# Fitting a nanobody to the sulfur carrier subunit of molybdopterin synthase

The surface this nanobody covers on the molybdopterin synthase sulfur carrier subunit is a hydrophobic patch of strands, bordered by charged loops and the protein's C-terminal tail. All structures and binding effects described here are computed, not measured.

Target sequence: MIKVLFFAQIREIIGESSLELQAQGQSISELLRNLSQRNSRFALALQDKKVLCSVNKVLVDELYIIQDGDEVAFFPPVTGG

Starting nanobody: DVQLVESGGGSVQAGGSLRLSCAASGKSLSDLAYGWFRQAPGKEREGVAAGLEIYDVEYYADSVKGRFTVSLDNAENTVYLQMNSLKPEDTALYYCAASSRFGYLFKYAEGYDYWGQGTQVTVSS

The predicted pose of the binder on its target:
């Protein structure tokens, strides 16, 4: 079981701040694909976007392999205005 | 504009510790991405650590993971780099950097708009 957190515009579009699911053994890219298929809000928030990801508060790339008990967070890049 | 001033550099023996400070003015570091870079003689400047307060996230280069910690003091508008278990290969000129942007360039110098002048860290064996 892992916890997934959503921040900023991703959270606003999805309408949830977090959820729990089983994803141990998946890569971040696989998790993103599976989340994007949950419904239209998830697809809008995550599909084909440059989304940053952290695991246990440390930035990771899309090849990171999820482990049991991980806290995974997704957030958009910050643009400088 | 943003100005960054590093301090805390010096000489230390291998296995020792130092804490670098980077005081910012002009904008609050809590609204910015901040990073630490280093450049050894004859080498390119490399990213060491980075952070972004609004997402509570950090980054560390593999060579310093577990030994270095980046942190922000909002009240002093100052970012720190705590360096433990120092090695001779950590010898470099250390730079503080900041940006209003935070994207996939967070570990590269191109991702940062504001730079300090650097503080020297020398680790003897």
């Amino acid at each position: 079981m892992i916890k997934v957190l959503f921040f900023a515009q991703i959270r606003e579009i999805i309408g949830e701040s977090s959820l729990e699911l089983q994803a141990q053994g998946q890569s971040i890219s696989e998790l993103l694909r599976n989340l994007s298929q949950r419904n239209s809000r998830f697809a809008l928030a995550l599909q084909d976007k440059k989304v940053l990801c952290s695991v246990n508060k440390v930035l990771v790339d899309e090849l990171y392999i999820i482990q049991d008990g991980d806290e995974v967070a997704f957030f958009p890049p910050v643009t400088g205005g | 504009d943003v100005q960054l001033v590093e301090s805390g550099g010096g000489s230390v023996q291998a296995g020792g510790s130092l804490r670098l400070s980077c005081a910012a003015s002009g904008k609050s570091l809590s609204d910015l991405a901040y990073g630490w870079f280093r450049q050894a003689p004859g080498k390119e400047r490399e990213g060491v650590a980075a952070g972004l307060e609004i997402y509570d996230v950090e980054y560390y280069a593999d060579s310093v993971k577990g030994r270095f910690t980046v942190s922000l003091d909002n009240a002093e508008n100052t970012v720190y780099l705590q360096m433990n278990s120092l090695k001779p290969e950590d010898t470099a000129l250390y730079y503080c950097a900041a940006s209003s942007r935070f994207g996939y360039l967070f570990k590269y110098a191109e991702g940062y708009d504001y730079w300090g002048q650097g503080t020297q860290v020398t680790v003897s064996s």

Numbering is sequential along each chain, not by an antibody scheme. At the start, the binder's CDR2 loop lies against target Phe7, Ala8, Lys57, Leu59 and Phe75 and reaches the tail, while CDR3 meets target Leu52, Leu59, Val78 and Thr79. Each round alters the parent, the best design so far. Substitutions are always in the binder.

Round 1. Problem: What comes of Ala33 to Leu, Glu58 to Val, Tyr104 to Pro and Phe106 to Trp? Ala33 has no steady contact, Glu58 hydrogen-bonds backbone to backbone with target Lys57 and Leu59, Tyr104 grazes target Leu52, and Phe106 rests on target Leu59. Solution: Predicted affinity rises, and this becomes the parent. Val58 keeps the backbone bonds, Pro104 meets target Lys50, and Trp106 spreads over target Leu52, Leu59 and Val60, while Leu33 stays clear. Broader hydrophobic cover may help, though no single substitution can take the credit.

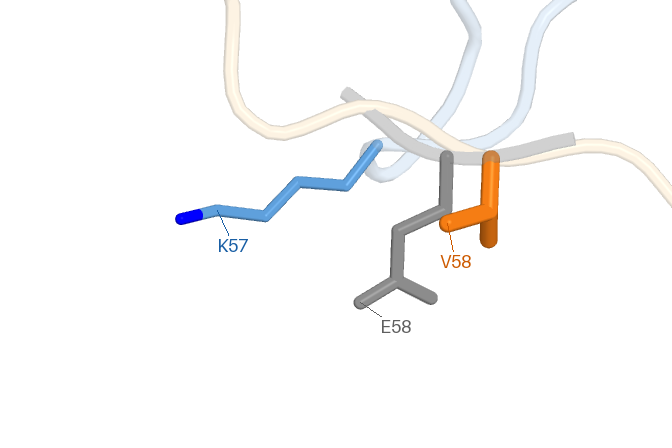
Glu58 to Val beside target Lys57, with the old side chain gray, the new one orange and target residues blue. Throughout, dashed lines are the polar contacts of just the one model drawn; only those that persist from model to model count as bonds in the text.

Round 2. Problem: How do Tyr55 to Phe, Val58 to Pro, Phe102 to Gly and Trp106 to Phe fare together? Tyr55 touches target Phe75, Val58 makes its backbone bonds, Phe102 lies on target Leu52 and Val78, and Trp106 covers its hydrophobic patch. Solution: The variant ranks far lower, with no reliable pose. Lost nonpolar surface and proline's missing backbone NH are both plausible causes.

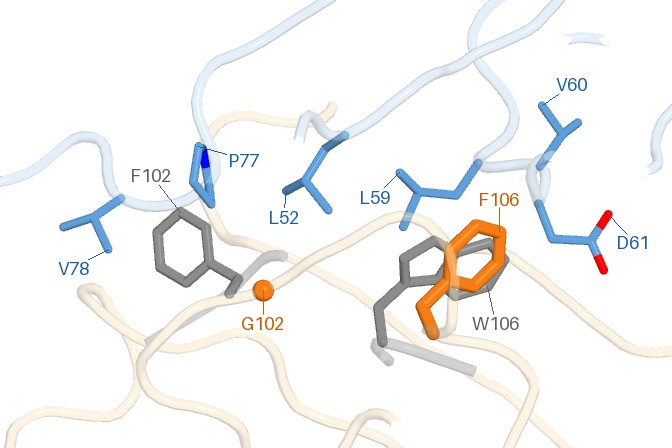
Trp106 to Phe and Phe102 to Gly, with target Leu52, Leu59, Val60 and Val78.

Round 3. Problem: What about Asp56 to Leu, Val57 to Asp and Pro104 to Leu? Asp56 forms a salt bridge with target Lys57, Val57 nestles among target Ser54, Lys57, Leu59 and Phe75, and Pro104 touches target Lys50. Solution: Predicted affinity falls steeply, and placement becomes uncertain. Burying a charge at binder position 57 is a likely cost, though it is not tested alone.

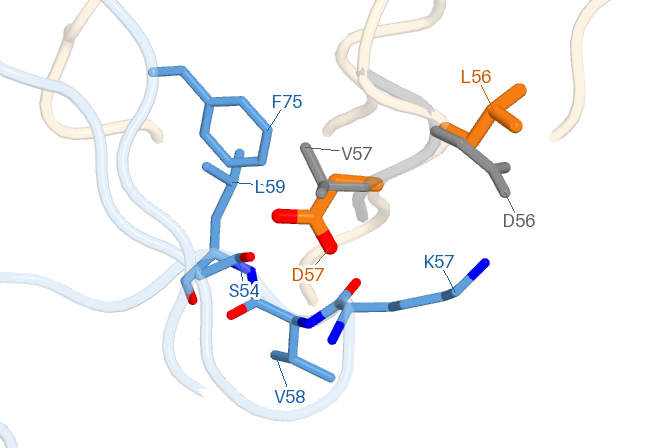
Val57 to Asp and Asp56 to Leu, laid onto the parent's pose near target Ser54, Lys57, Leu59 and Phe75.

Round 4. Problem: What follows from Phe102 to Tyr, Gly103 to Ser and Pro104 to Gly? Phe102 shares a backbone hydrogen bond with target Val78, Gly103 brushes target Lys50, Leu52 and Pro77, and Pro104 leans on that lysine. Solution: The trio is predicted to destabilize the complex greatly, leaving no dependable structure. Moving glycine, the most flexible residue, and removing rigid proline may reshape CDR3.

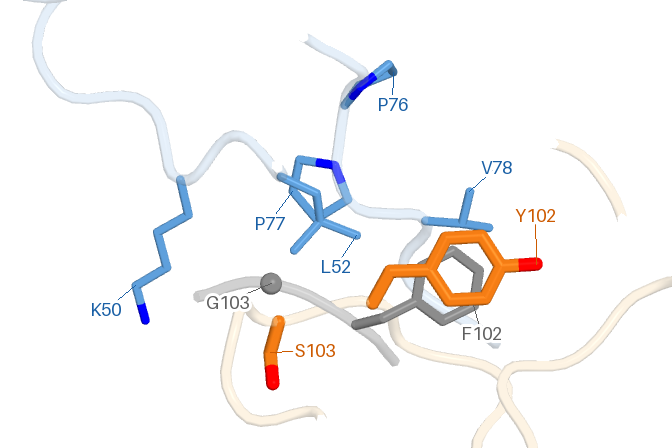
Phe102 to Tyr and Gly103 to Ser, with target Lys50, Leu52, Pro77 and Val78.

Round 5. Problem: What is the effect of Val58 to Arg, Phe102 to Gly and Pro104 to Gly? The old residues hold the target's backbone at Lys57 and Leu59, its Leu52 and Val78, and its Lys50, respectively. Solution: Predicted affinity decreases sharply, and the model cannot place the binder with confidence. Three consecutive glycines probably leave CDR3 floppy and with little to pack.

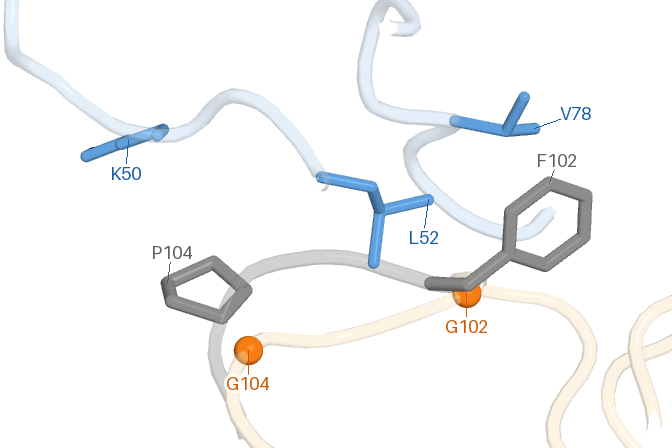
Phe102 to Gly and Pro104 to Gly, laid onto the parent's pose near target Lys50, Leu52 and Val78.

Round 6. Problem: What does Phe102 to Val do alone? The ring sits against target Leu52 and Val78, and its backbone bonds to the latter. Solution: Predicted affinity increases, giving a new parent. Val102 keeps those contacts, binder Tyr55 gains packing on target Val78, and binder Ser100 gains a backbone bond with target Gly80, although binder Val57 and Arg101 lose some contact. The tail may settle differently beside valine, and a ring appears unnecessary here.

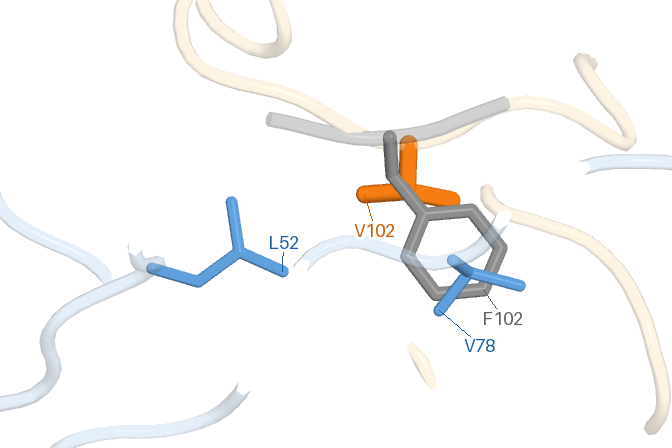
Phe102 to Val, with target Leu52 and Val78.

Round 7. Problem: What happens with Ile54 to Trp, at a CDR2 position that only skims target Val78? Solution: The design ranks much lower. Trp54 does pack on target Val78, but binder Tyr55 loses target Leu52, Val78 and its hydrogen bond to the backbone of target Pro76. The bulky ring probably displaces its neighbor.

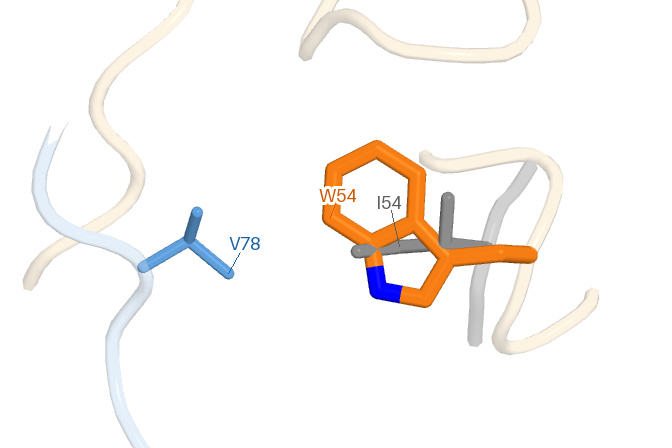
Ile54 to Trp, with target Val78.

Round 8. Problem: How does Asp56 to Asn compare, given the aspartate's salt bridge with target Lys57? Solution: Predicted affinity is about the same, so the parent stays. Asn56 hardly reaches the lysine, suggesting that the bridge contributes little, as is common when water competes for both charges.

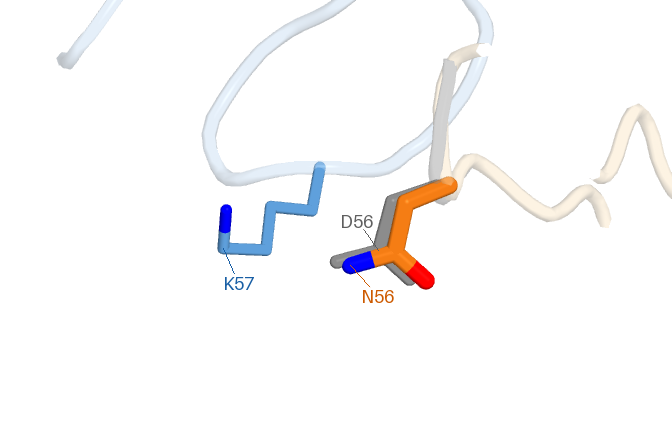
Asp56 to Asn, with target Lys57.

Round 9. Problem: What results from Leu52 to Asp, where the binder's leucine lightly touches the target's own Leu52? Solution: Predicted affinity falls a long way, and no trustworthy pose emerges. A carboxylate may be costly beside this nonpolar patch, or the leucine may support the shape of CDR2.

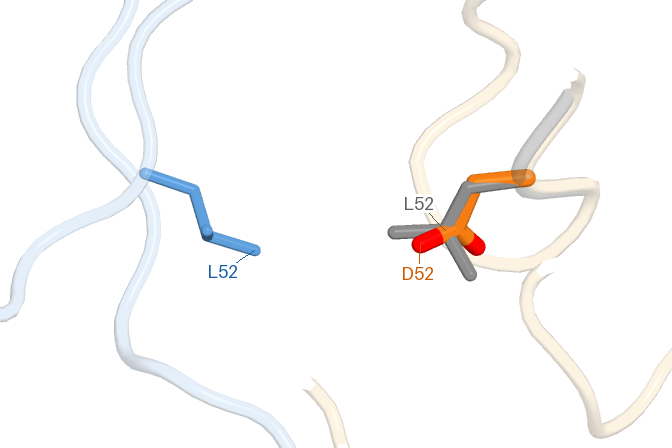
Binder Leu52 to Asp, laid onto the parent's pose near target Leu52.

Round 10. Problem: And Tyr59 to Gln, where the tyrosine makes glancing contact with target Val58 and Leu59? Solution: This ranks far below the parent, without a convincing placement. Such faint contacts don't explain the loss, but the ring may brace the adjoining stretch of CDR2.

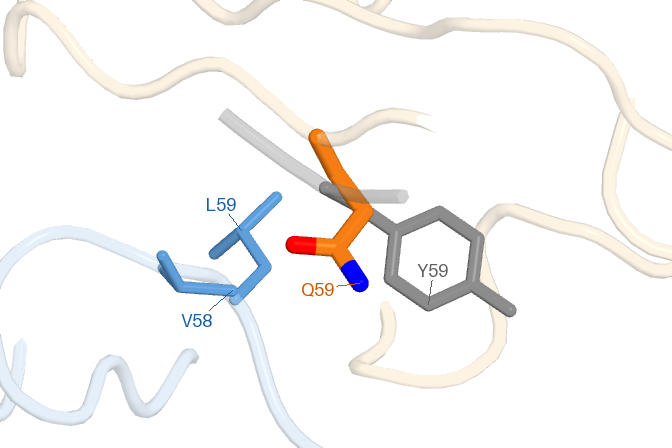
Tyr59 to Gln, with target Val58 and Leu59.

Round 11. Problem: What do Val58 to Arg, Val102 to Leu and Pro104 to His bring? Val58 pairs with the target's backbone, Val102 holds target Leu52 and Val78, and Pro104 meets target Lys50. Solution: A large decrease in predicted affinity follows. Arg58 keeps the pairing, and His104 packs along target Lys50 to Leu52 with a hydrogen bond to the lysine's backbone. However, Leu102 loses its backbone bond and scarcely touches target Val78, and binder Tyr55 lets go of the tail. The loosened tail may outweigh the gains.

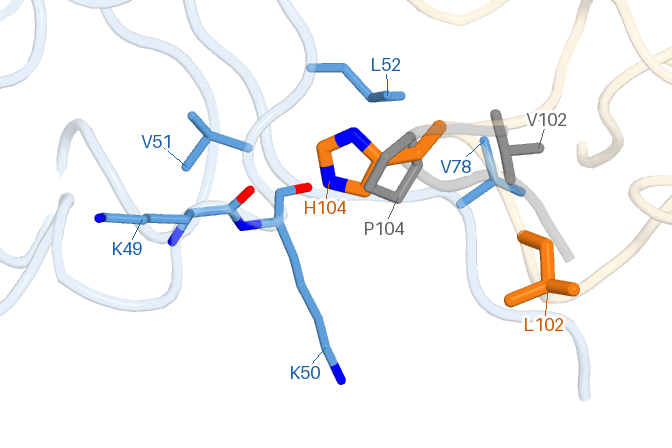
Pro104 to His and Val102 to Leu, with target Lys50, Val51, Leu52 and Val78.

Round 12. Problem: Where does Val58 to Leu lead, at the position that bonds to the backbone of target Lys57 and Leu59? Solution: The ranking is essentially unchanged, and valine is retained. Leu58 makes the same bonds, which suggests that this position works mainly through its backbone.

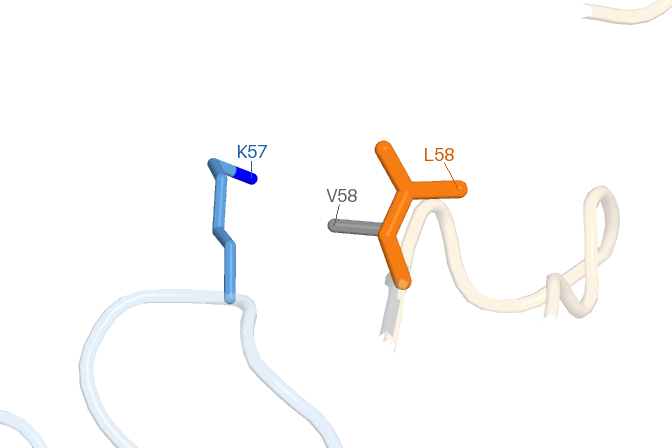
Val58 to Leu, with target Lys57.

Round 13. Problem: What is the result of Ser100 to Gly, where serine shares a backbone hydrogen bond with target Gly80? Solution: It is predicted to destabilize the complex substantially. The bond survives, yet binder Tyr55 slips off target Leu52 and Val78, and binder Pro104 off target Lys50. Serine may help set the loop's shape.

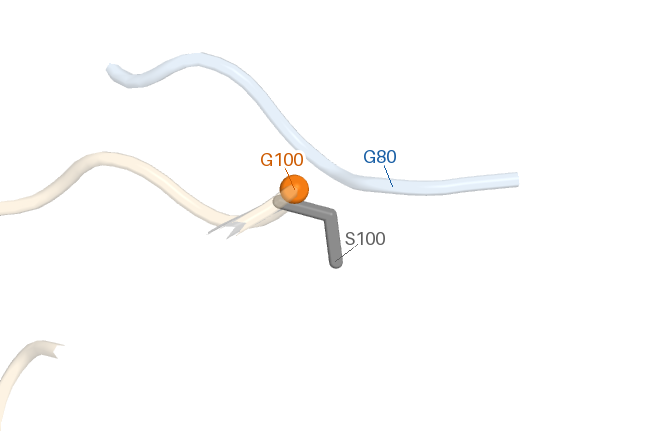
Ser100 to Gly, with target Gly80.

Round 14. Problem: How does Val58 to Pro fare by itself, at the backbone pairing with target Lys57 and Leu59? Solution: Predicted affinity drops sharply, and the pose is no longer well defined. Glutamate, valine, arginine and leucine all keep the pairing, so proline's lack of an NH donor and its restricted backbone are the likely reasons.

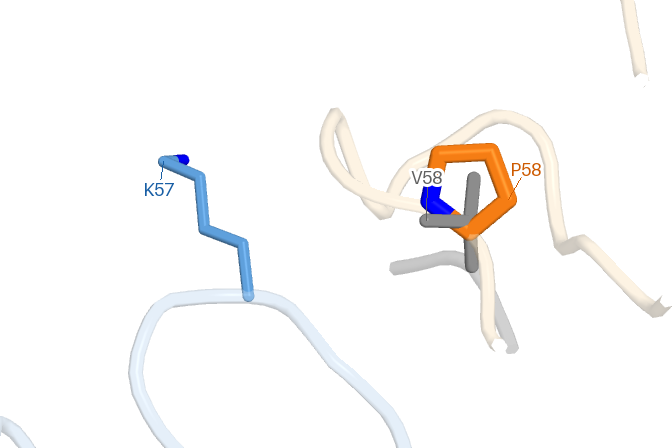
Val58 to Pro, laid onto the parent's pose near target Lys57.

Round 15. Problem: What of Asp56 to Trp, Arg101 to Leu, Val102 to Leu and Lys107 to Tyr? Asp56 and Lys107 form salt bridges with target Lys57 and Asp61, respectively, Arg101 brushes target Val78 and Gly80, and Val102 grips target Leu52 and Val78. Solution: The combination ranks far lower and yields no credible pose. It trades charges for bulky, water-avoiding groups and repeats the Leu102 of round 11, so the cause is unresolved.

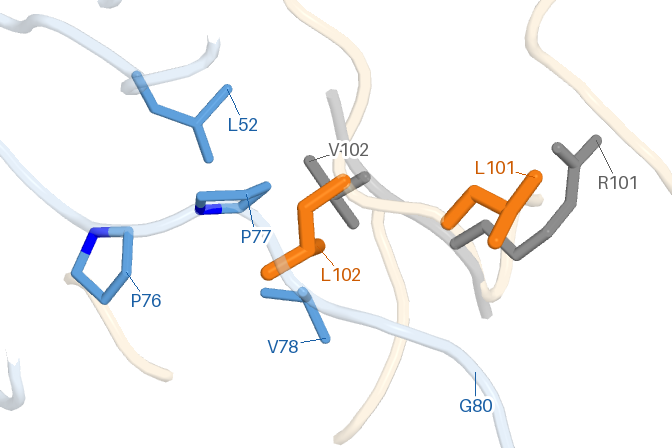
Val102 to Leu and Arg101 to Leu, laid onto the parent's pose near target Leu52, Val78 and Gly80.

Round 16. Problem: What does Ser100 to Arg do at the backbone bond to target Gly80? Solution: Predicted affinity decreases. Arg100 packs against that glycine instead of bonding to it, and binder Tyr55 loses target Leu52 and its bond to target Pro76. With glycine also worse, serine's small polar side chain seems to suit the local geometry.

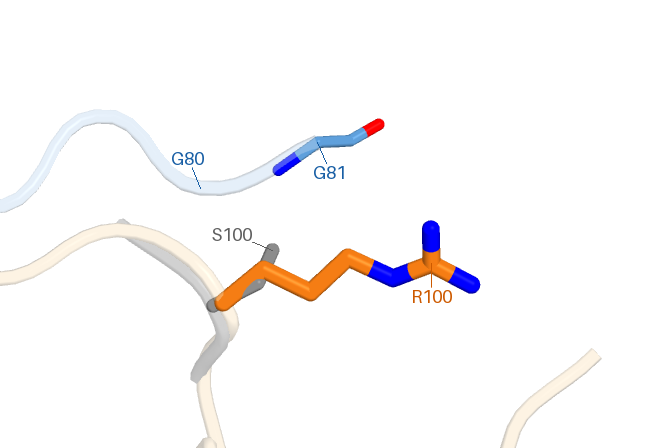
Ser100 to Arg, with target Gly80 and Gly81.

Round 17. Problem: What comes of Val102 to Tyr, Leu105 to Arg and Tyr108 to Gly? Val102 contacts target Leu52 and Val78, while the other two have no lasting target contact. Solution: The variant ranks higher and becomes the parent. Tyr102 preserves the packing and backbone bond, and Arg105 and Gly108 remain off the target. Binder Tyr55 exchanges target Leu52, Pro76 and Val78 for target Phe7, and binder Val57 and Arg101 regain target Ser54 and Gly80, respectively. Any of the three substitutions could be responsible. Tyr102 can evidently fit, so round 4 probably suffered from its other changes.

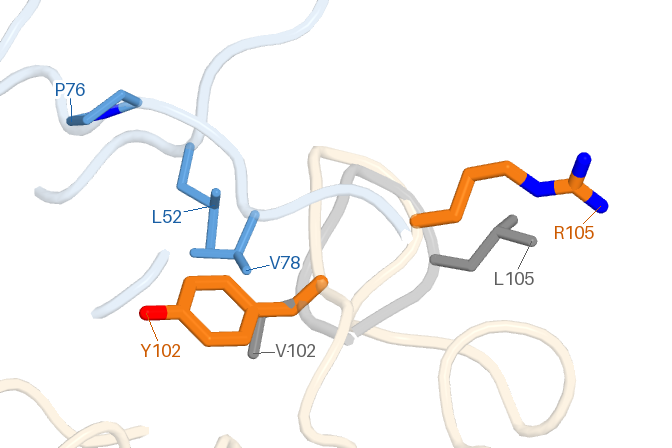
Val102 to Tyr and Leu105 to Arg, with target Leu52, Pro76 and Val78.

Round 18. Problem: How does Pro104 to Asn perform where proline rests on target Lys50? Solution: Predicted affinity holds roughly steady, and proline stays. Asn104 keeps the packing and adds hydrogen bonds to the backbone of target Lys49 and Lys50. These may only repay the lost rigidity and the water they displace.

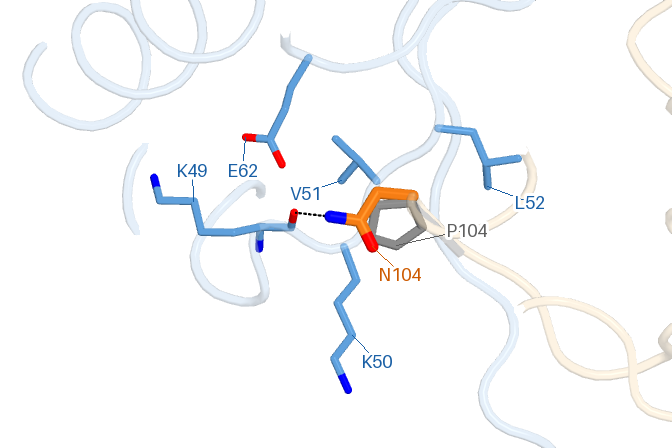
Pro104 to Asn, with target Lys49, Lys50, Val51 and Leu52.

Round 19. Problem: What does Tyr102 to Phe change, where the tyrosine lies on target Leu52 and Val78? Solution: Predicted affinity falls, so tyrosine is kept. Phe102 makes the same contacts, but binder Tyr55 loses target Phe7. The hydroxyl seems to help, though no hydrogen bond from it to the target explains why.

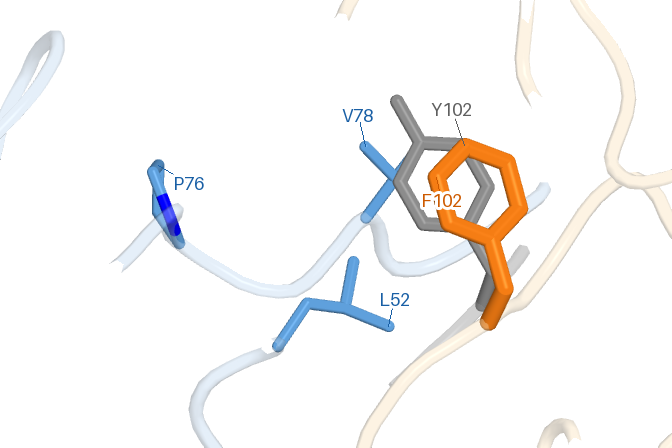
Tyr102 to Phe, with target Leu52, Pro76 and Val78.

The best design overall comes from round 17. It carries Leu33, Val58, Tyr102, Pro104, Arg105, Trp106 and Gly108, ranks far higher than the start, and has a confidently predicted interface.

Final nanobody: DVQLVESGGGSVQAGGSLRLSCAASGKSLSDLLYGWFRQAPGKEREGVAAGLEIYDVVYYADSVKGRFTVSLDNAENTVYLQMNSLKPEDTALYYCAASSRYGPRWKGAEGYDYWGQGTQVTVSS

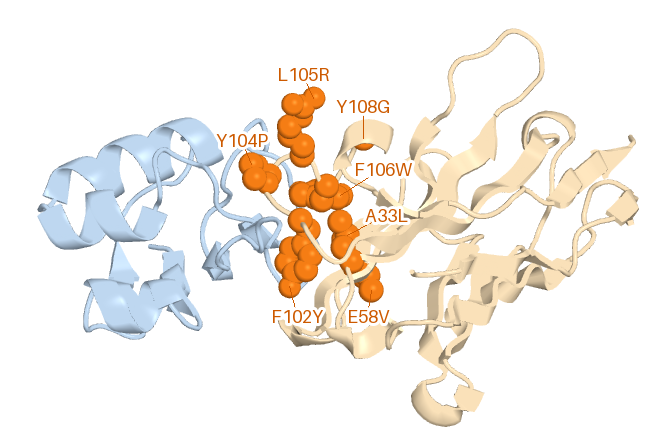
The final complex, with the target pale blue, the binder pale orange and side chains that differ from the start as orange spheres.

For this target, the predictions favor backbone hydrogen bonds flanked by hydrophobic packing. Binder position 58 needs a residue that can pair with target Lys57 and Leu59, and valine and leucine serve equally. Position 102 pairs with target Val78 and packs on target Leu52, with tyrosine and valine each beating phenylalanine in their own backgrounds. The best design also sets aromatic Tyr55 on target Phe7 and Phe75, compact Val57 against target Leu59 and Phe75, and broad Trp106 over target Leu59 and Val60.

Around the edge, binder Arg101 lies along the tail and Lys107 pairs with target Asp61, while position 56 accepts aspartate or asparagine and position 104 proline or asparagine. The predictions also favor keeping binder Leu52, Ile54, Tyr59 and Ser100, despite their slight direct contact. They argue against proline at 58, tryptophan at 54, aspartate at 52 and glycine at 100, and, on the weaker evidence of combined substitutions, against a charge at 57 or leucine or glycine at 102.